Designing a minibinder against the heme transporter subunit CcmA

This site asks a small helical binder to cover exposed hydrophobic side chains while accommodating the charged residues and open loop backbone around them. Burying nonpolar surface is generally favorable, but each polar group that loses its water needs a new partner. The target is the heme ABC transporter ATP-binding protein CcmA from Cellvibrionales. Nothing here is measured: the structures and all effects on binding are a model's predictions.

Target sequence: MSTKRLATSKDKALQAEDLMFERNGCTIFSGVNFHLDEGELLLLQGINGCGKSTLLRILTSLMRPHQGFVSSYGVNIHTDRYKYLRNITFIGHQLALKSALSPLDNLCWAASSSKDRQYVFQAMDEMGLSAVSRLPCYRLSAGQLKRVALTRLFLSDAKLWLLDEPFAALDFSGVSIIEKLIERHLSQNGSVLMTSHQDLSLSNIRKIDMSIWCR

Starting binder: MEVSDELIKEGIRKLLKEEGLSDIDSIFKSEEGEDMTLEDLMLLLIGNPEKFDKLMEIVYKELK

The two are predicted to dock like this:
């Protein structure tokens, strides 16, 4: 018998094993098992309230499951949490924008030193934000604020993207821009886990309906 | 190594001060005036390895 190389967790950008989470003594989900490969887009679907946003937060390592564990490339994400966090980008419901600062100031602070103010402004221009780039964020619409938060994807060096409803509050042009960013990320062997209620024009999407785990 | 939430929050405050951001206190409060959780504050850093490195350097100094 030839030596068979087993598929190991080392080739998985994420692996979730037997996750359970409770809130106020009530089970939100249980028995969560899935994996995310390199270069793969995984779409988590399900009704509101089934714990999609909670699951994504657990996958960031900033929230612990009550049972089970999550690993990334064979390493539990809590074993070296710092190393894990520097290799992910997360965009959730909370956009992490200081409302009194402009979009440009928010994004320049968040960017690495290799991405100067002109680079950040160019990324904002790609997102259609040049006209509002210097207004305080509290003056922007919800859709504009979402575009500001999503501009971090142009600035990201992370291989793993965790995106909670990234298309919500976007028009068709915004959706198209983000789909192209996702497509480029996947072509560079990056990985994406996201939630969305909208149809995507991307190919080869693996989908999981989270309702099978909800209580 | 276990690092307390308050130590991480203080580390973020020091990082922001070192980078010249004014009004550090407004970052720790929501628009409703509630204190931001550690998770909320860490969202400012996710996806930026350089800032995580600086944060942890600051935090580890405080543990000594």
């Amino acid at each position: 018998m030839s030596t068979k190389r087993l598929a190991t967790s080392k080739d998985k950008a994420l692996q979730a094993e037997d996750l359970m989470f409770e809130r106020n003594g009530c089970t939100i989900f249980s028995g969560v098992n899935f994996h995310l490969d390199e270069g793969e887009l995984l779409l988590l679907q399900g009704i509101n309230g089934c714990g999609k946003s909670t699951l994504l937060r657990i996958l960031t390592s900033l929230m612990r499951p009550h049972q089970g564990f999550v690993s990334s490339y064979g390493v539990n994400i809590h074993t070296d949490r710092y190393k894990y966090l520097r290799n992910i980008t997360f965009i959730g419901h909370q956009l992490a924008l200081k409302s009194a600062l402009s979009p440009l100031d928010n994004l320049c602070w968040a960017a690495s030193s290799s991405k100067d103010r002109q680079y950040v402004f160019q990324a904002m221009d790609e997102m259609g934000l040049s006209a509002v780039s210097r207004l305080p964020c509290y003056r922007l619409s919800a859709g504009q604020l979402k575009r500001v938060a999503l501009t971090r994807l142009f600035l990201s060096d992370a291989k793993l993207w965790l995106l909670d409803e990234p298309f919500a509050a976007l028009d068709f042009s915004g959706v198209s821009i983000i789909e192209k960013l996702i497509e480029r990320h996947l072509s560079q062997n990056g990985s994406v886990l996201m939630t969305s209620h909208q149809d995507l024009s991307l190919s080869n999407i693996r989908k999981i309906d989270m309702s099978i785990w909800c209580r | 190594m276990e690092v307390s939430d308050e130590l991480i929050k203080e580390g973020i405050r020091k990082l922001l001060k070192e980078e010249g951001l004014s009004d550090i206190d407004s970052i720790f409060k929501s628009e409703e005036g509630e204190d931001m959780t550690l998770e909320d504050l860490m969202l400012l850093l996710i996806g930026n390895p350089e800032k995580f490195d600086k944060l942890m350097e600051i935090v580890y100094k405080e543990l000594k």

All mutations are in the 64-residue binder. Arg57, Leu62 and all residues numbered above 64 belong to the target. At the start, binder helix 3 lies against target Leu62, Phe90, Ala96 and Trp109, the following loop meets the strand at Ile88, and helix 4 covers Tyr82, Leu85 and Arg86. Each step modifies the running best, and its mutations carry forward only if it ranks better.

Step 1 changes Leu43 to Asp, Pro49 to Gln, Glu50 to Met and Lys51 to Val, and predicted affinity falls. The variant cannot be placed reliably on the target. Leu43 originally covers target Phe90, while Glu50 and Lys51 hydrogen bond to Ser113 and Trp109, so the set plausibly puts charge on a nonpolar patch while removing useful polar groups.

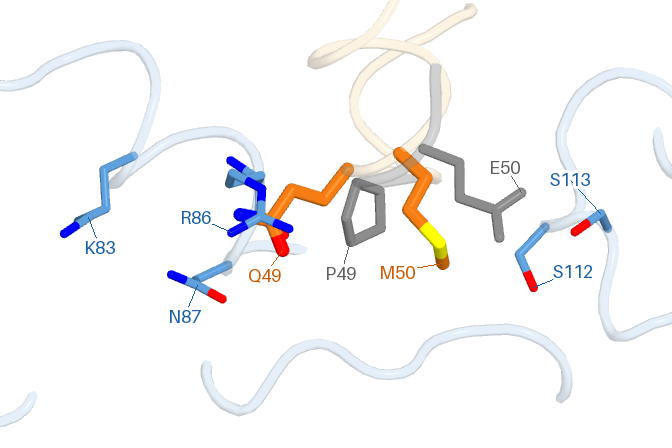
Glu50 to Met and Pro49 to Gln, laid onto the earlier pose near target Arg86 and Ser113, with old side chains gray, new ones orange and target residues blue. Only one of the repeated predictions is pictured each time, with dashes for its possible hydrogen bonds; a bond that most other predictions lack is treated as absent in the text.

Step 2 changes Ile27 to Leu, Leu43 to Ile, Ile46 to Met and Pro49 to Ala, giving a better predicted binder. In helix 3, Ile43 keeps target Phe90, adds Leu62, Gln94 and Ala96, and hydrogen bonds through its backbone to Arg152. Loop residue Met46 trades Thr89 and Phe90 for Leu62, Leu27 reaches Leu101, and the Ala49 backbone bonds to Asp157. Broader packing may explain the gain, and all four stay.

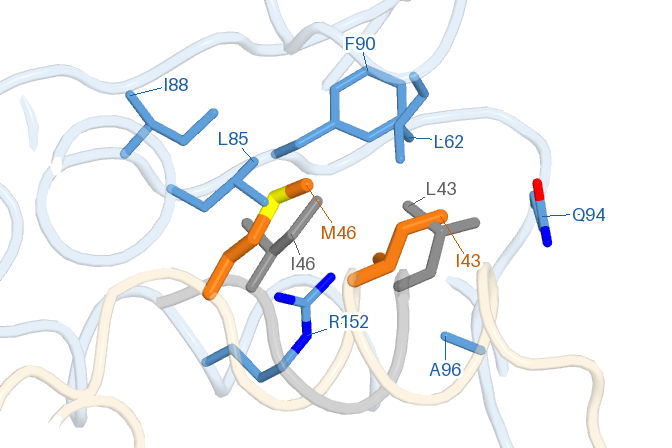
Ile46 to Met and Leu43 to Ile beside target Leu62, Ile88, Phe90 and Ala96.

With Glu34 to Asp, Ile43 to Gln, Leu45 to Val and Ala49 to Leu, step 3 ranks worse. Gln43 finds hydrogen bonds to the target backbone at Gly92 and Gln94 but gives up Leu62 and Arg152, and the shorter Val45 only grazes Trp109. The new polar contacts apparently do not repay the lost packing.

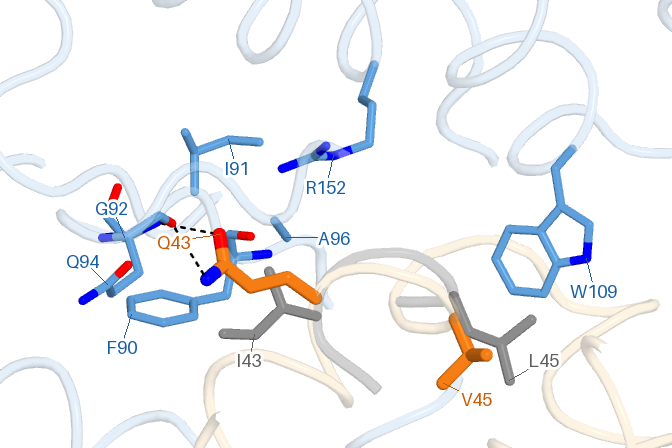
Ile43 to Gln and Leu45 to Val near target Gly92, Gln94 and Trp109.

Step 4 combines Glu31 to Asn, Leu44 to Met, Phe52 to Ile and Glu62 to Asp, and is predicted to stabilize the complex. Leu44 in helix 3 touches target Trp109 and Ala110; the flexible Met44 also reaches Ala96, Leu107 and Arg152. Ile52 keeps the partners of Phe52, and binder positions 31 and 62 make no lasting contact. All four are kept, though none can be credited alone.

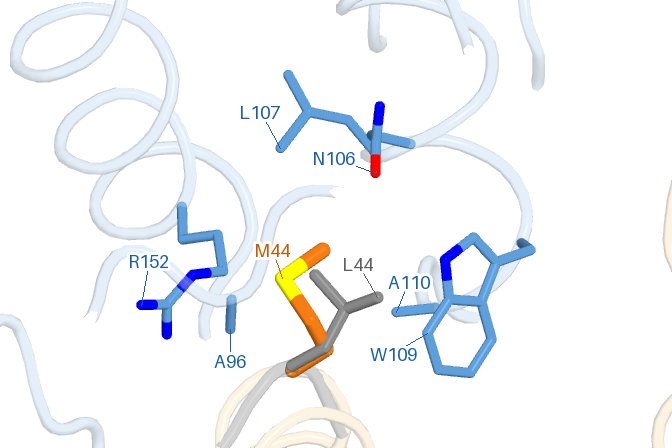
Leu44 to Met among target Ala96, Leu107, Trp109, Ala110 and Arg152.

Step 5 changes Leu21 to Trp, Thr37 to Leu, Gly47 to Asn and Ala49 to Arg, and predicted affinity falls sharply. Gly47, in the loop after helix 3, makes backbone hydrogen bonds with target Leu85, Ile88 and Asp157, whereas Asn47 merely rests against Arg152. Glycine probably permits a close approach that a side chain obstructs. New contacts from Trp21 to Leu101 and Arg49 to Asn87 do not rescue the set.

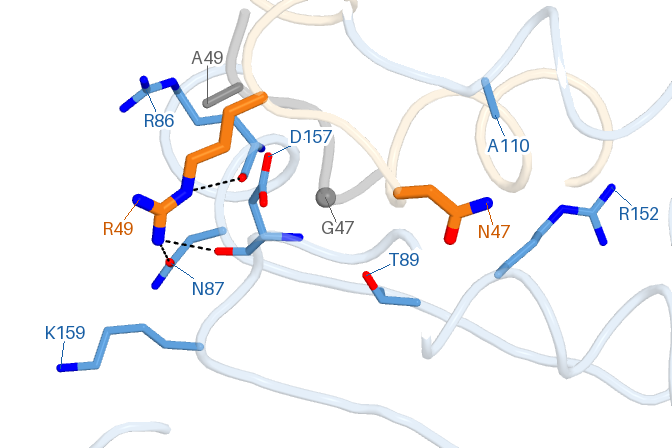
Gly47 to Asn and Ala49 to Arg near target Arg86, Asn87, Arg152 and Asp157.

Glu39 to Val and Gly47 to Phe, in step 6, are expected to reduce affinity greatly. Val39 still touches target Leu62 but cannot form the salt bridge to Arg57, which binder Asp40 takes up. Phe47 loses the backbone bonds and finds no steady partner, again suggesting a need for glycine.

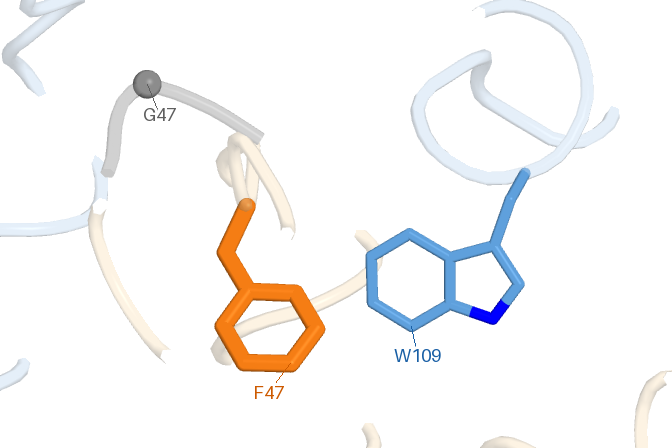
Gly47 to Phe, with the old binder laid onto the new pose and target Trp109 drawn.

Step 7 changes only Met44 to Val, and predicted affinity holds about level. Valine keeps target Ala96, Trp109 and Ala110 while losing Leu107 and Arg152, so methionine's extra reach seems to matter little. The running best retains Met44.

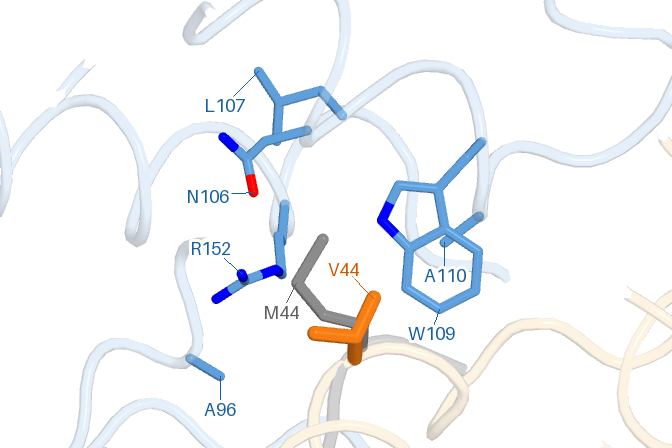
Met44 to Val among target Ala96, Leu107, Trp109 and Arg152.

In step 8, Ser22 to Lys, Asp23 to Asn and Ser26 to Ile are expected to enhance affinity. Ile26 in helix 2 preserves the backbone hydrogen bond to target Lys98 and adds nonpolar contact with Leu101, a plausible source of the gain. Loop positions 22 and 23 stay off the target, although their shift in charge could contribute. All three carry forward.

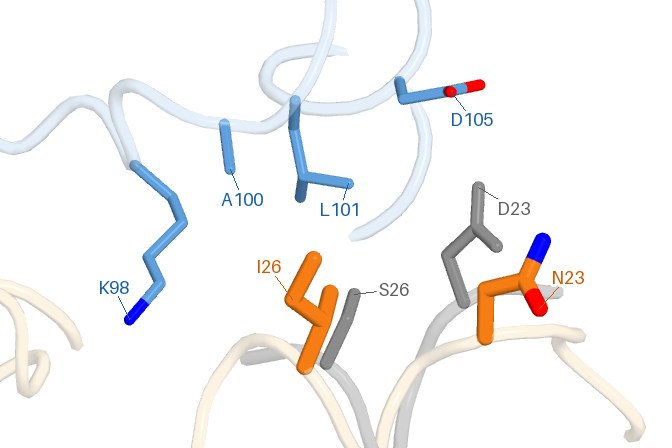
Ser26 to Ile and Asp23 to Asn near target Lys98 and Leu101.

Step 9 changes Ile8 to Phe and Glu50 to Asp, yielding a poorer predicted binder. Phe8 in helix 1 still touches target Tyr82, and Asp50 still hydrogen bonds to Ser113. These contacts do not explain the result, though elsewhere binder Met42 loses Tyr82 and Glu34 loses Ser99.

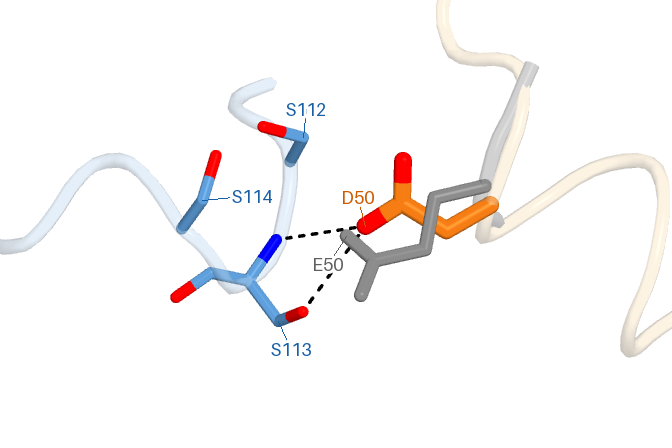
Glu50 to Asp beside target Ser112, Ser113 and Ser114.

Ser30 to Asn, in step 10, ranks about the same. This loop position gains contact with target Lys98, perhaps offset as binder Glu34 lets go of Ser99 and Met36 of Ala96. Ser30 remains.

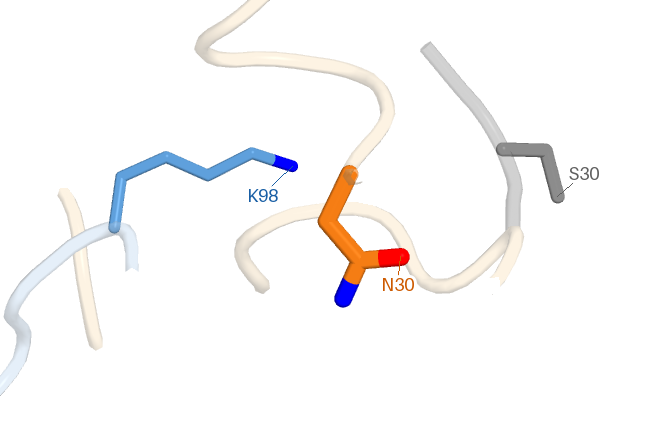
Ser30 to Asn near target Lys98, with the old binder laid onto the new pose.

Step 11 brings Glu39 to His, Met44 to Phe, Ala49 to Arg and Ile52 to Glu, and ranks far worse. With no dependable pose, only the old contacts offer clues. The set removes the acid paired with target Arg57, puts a rigid ring beside Trp109, and places charge where Ile52 covers Tyr82 and Leu85. Any of these could be costly.

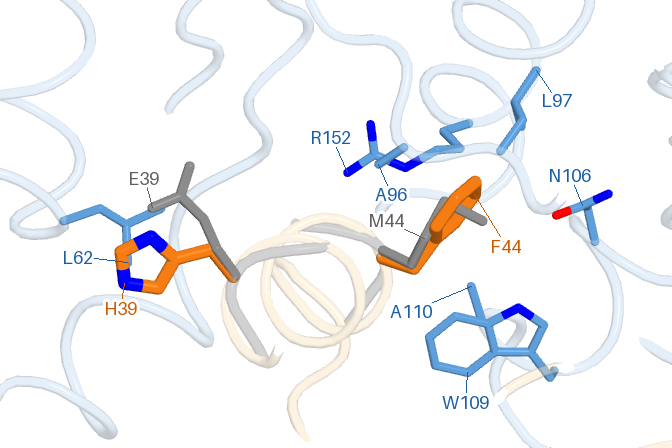
Met44 to Phe and Glu39 to His with target Leu62, Ala96, Trp109 and Arg152.

Step 12 changes Leu21 to Glu, and predicted affinity rises. Both side chains lie against target Trp109. Elsewhere, binder Asn23 gains Leu101, Ile26 packs against Lys98, and Lys51 recovers a hydrogen bond to the Trp109 backbone. Glutamate may suit a partly exposed loop and help its neighbors settle. It joins the running best.

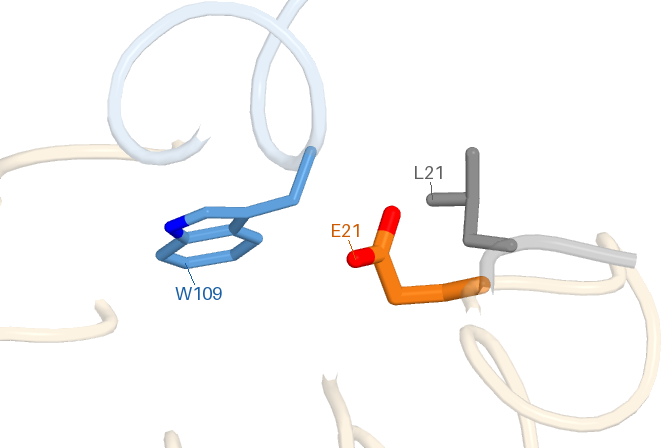
Leu21 to Glu beside target Trp109.

Met36 to Ala and Leu41 to Phe, in step 13, are predicted to stabilize the complex. Phe41 in helix 3 offers target Trp109 an aromatic partner in place of an aliphatic one. Ala36 gives up Ala96 and most contact with Lys98, while binder Asn31 gains hydrogen bonds to the Leu97 and Ser99 backbone, and the backbone bond to Lys98 passes from Ile26 to Leu27. The smaller alanine may make room for this rearrangement. Both mutations are kept.

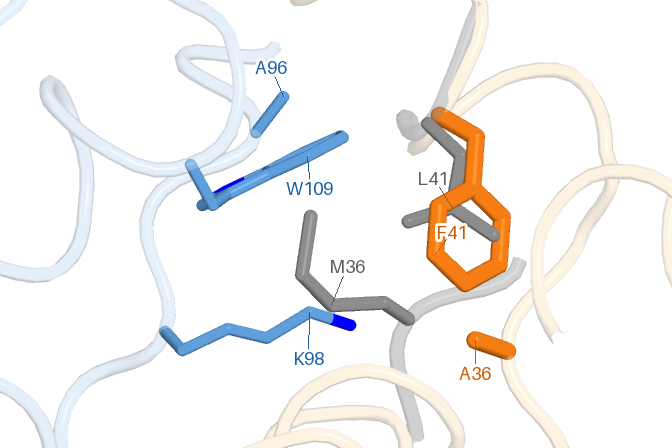
Met36 to Ala and Leu41 to Phe near target Ala96, Lys98 and Trp109.

Step 14 changes Leu27 to Phe, Met46 to Arg, Glu50 to Tyr and Lys51 to Val, producing a much poorer predicted binder. No trustworthy pose emerges. Arginine would bring charge to the nonpolar patch of target Leu62, Leu85 and Ile88, and, as in step 1, the hydrogen-bonding side chains at 50 and 51 are replaced together.

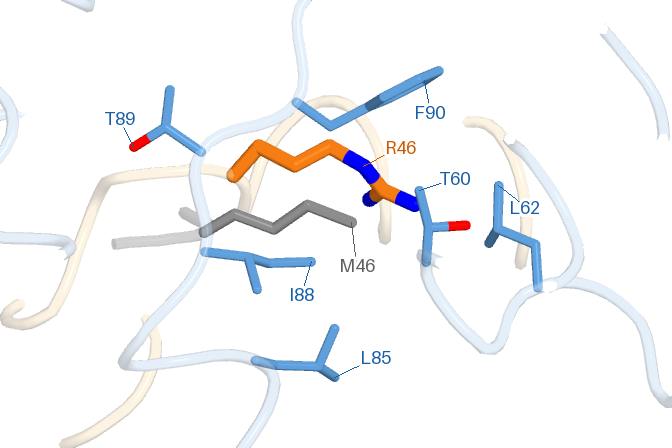
Met46 to Arg with target Leu62, Leu85 and Ile88.

In step 15, Glu19 to Ala, Asn23 to Ile, Lys29 to Gln and Met44 to Arg are predicted to destabilize the complex severely. Arg44 loses target Leu107, Ala110 and Arg152 and sits close to Lys98, where like charges probably repel. Position 23 also loses Leu101, and position 29 its backbone bond to Lys98.

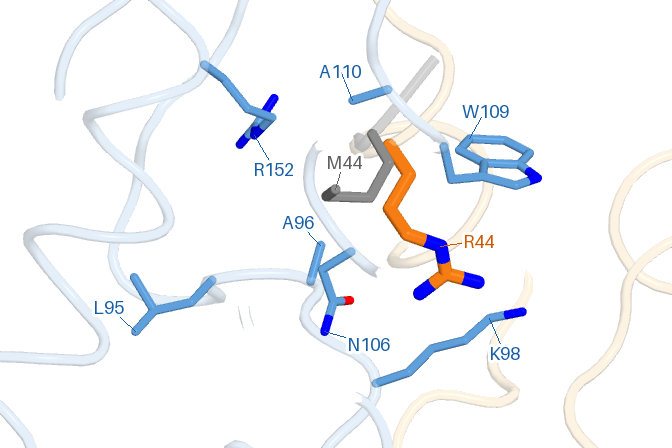
Met44 to Arg among target Ala96, Lys98, Trp109 and Arg152.

Step 16 changes Glu19 to Met, Ser30 to Tyr, Phe41 to Tyr and Met44 to Ile, and predicted affinity falls steeply. Met19 and Tyr41 both touch target Trp109, and Ile44 has the same partners as the tolerated valine of step 7. A likelier cause is the loss of hydrogen bonds from binder Leu27 and Asn31 to the target loop at Leu97 to Ser99, though the responsible mutation is unclear.

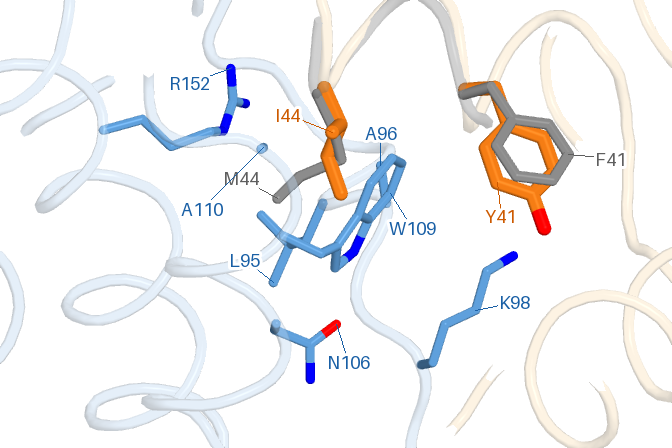
Met44 to Ile and Phe41 to Tyr near target Ala96, Lys98 and Trp109.

Met44 to Leu and Ala49 to Gln, in step 17, leave predicted affinity essentially unchanged. Leu44 holds target Ala96, Trp109 and Arg152 but loses Leu107 and Ala110, while Gln49 adds a hydrogen bond to Arg86. Both positions appear to allow some variety, and neither mutation is kept.

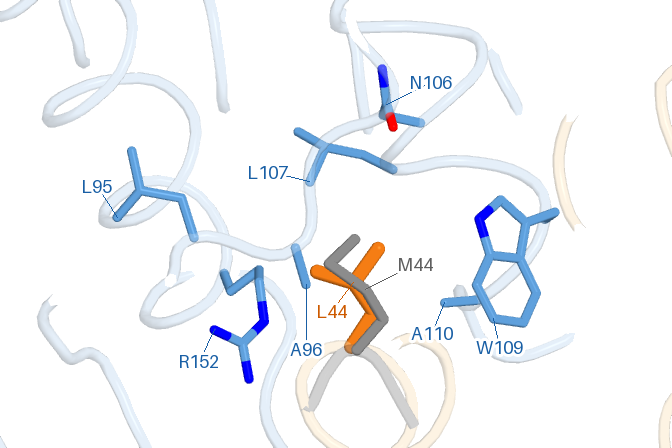
Met44 to Leu among target Ala96, Trp109 and Arg152.

The best design overall comes from step 13 and also carries the mutations of steps 2, 4, 8 and 12. It is a far better predicted binder than the start, with a confidently modelled interface.

Final binder: MEVSDELIKEGIRKLLKEEGEKNIDILFKSNEGEDATLEDFMIMLMGNAEKIDKLMEIVYKDLK

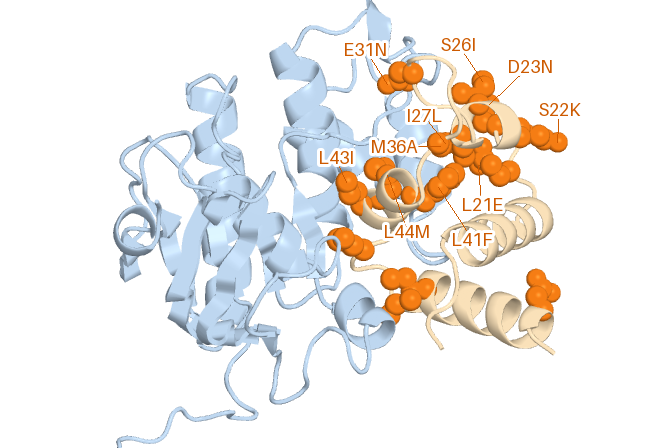
The whole final complex, with the target pale blue, the binder pale orange and side chains that differ from the start as orange spheres.

The predictions favor a nonpolar center on the binder: Phe41, Met44 and Leu45 around target Trp109, Ile43 and Met46 against Leu62, Ile52 over Tyr82 and Leu85, and Ile26 and Leu27 on Leu101. Position 44 also accepts valine or leucine. Around this center they favor Gly47 for backbone pairing, Glu39 opposite target Arg57, Glu21 beside Trp109, and hydrogen bonds from Asn31, Glu50 and Lys51 to the target backbone. They argue against a side chain at 47, charge at 43, 44, 46 or 52, and loosening the hold on the target loop around Lys98, although these warnings all rest on mutations made in groups.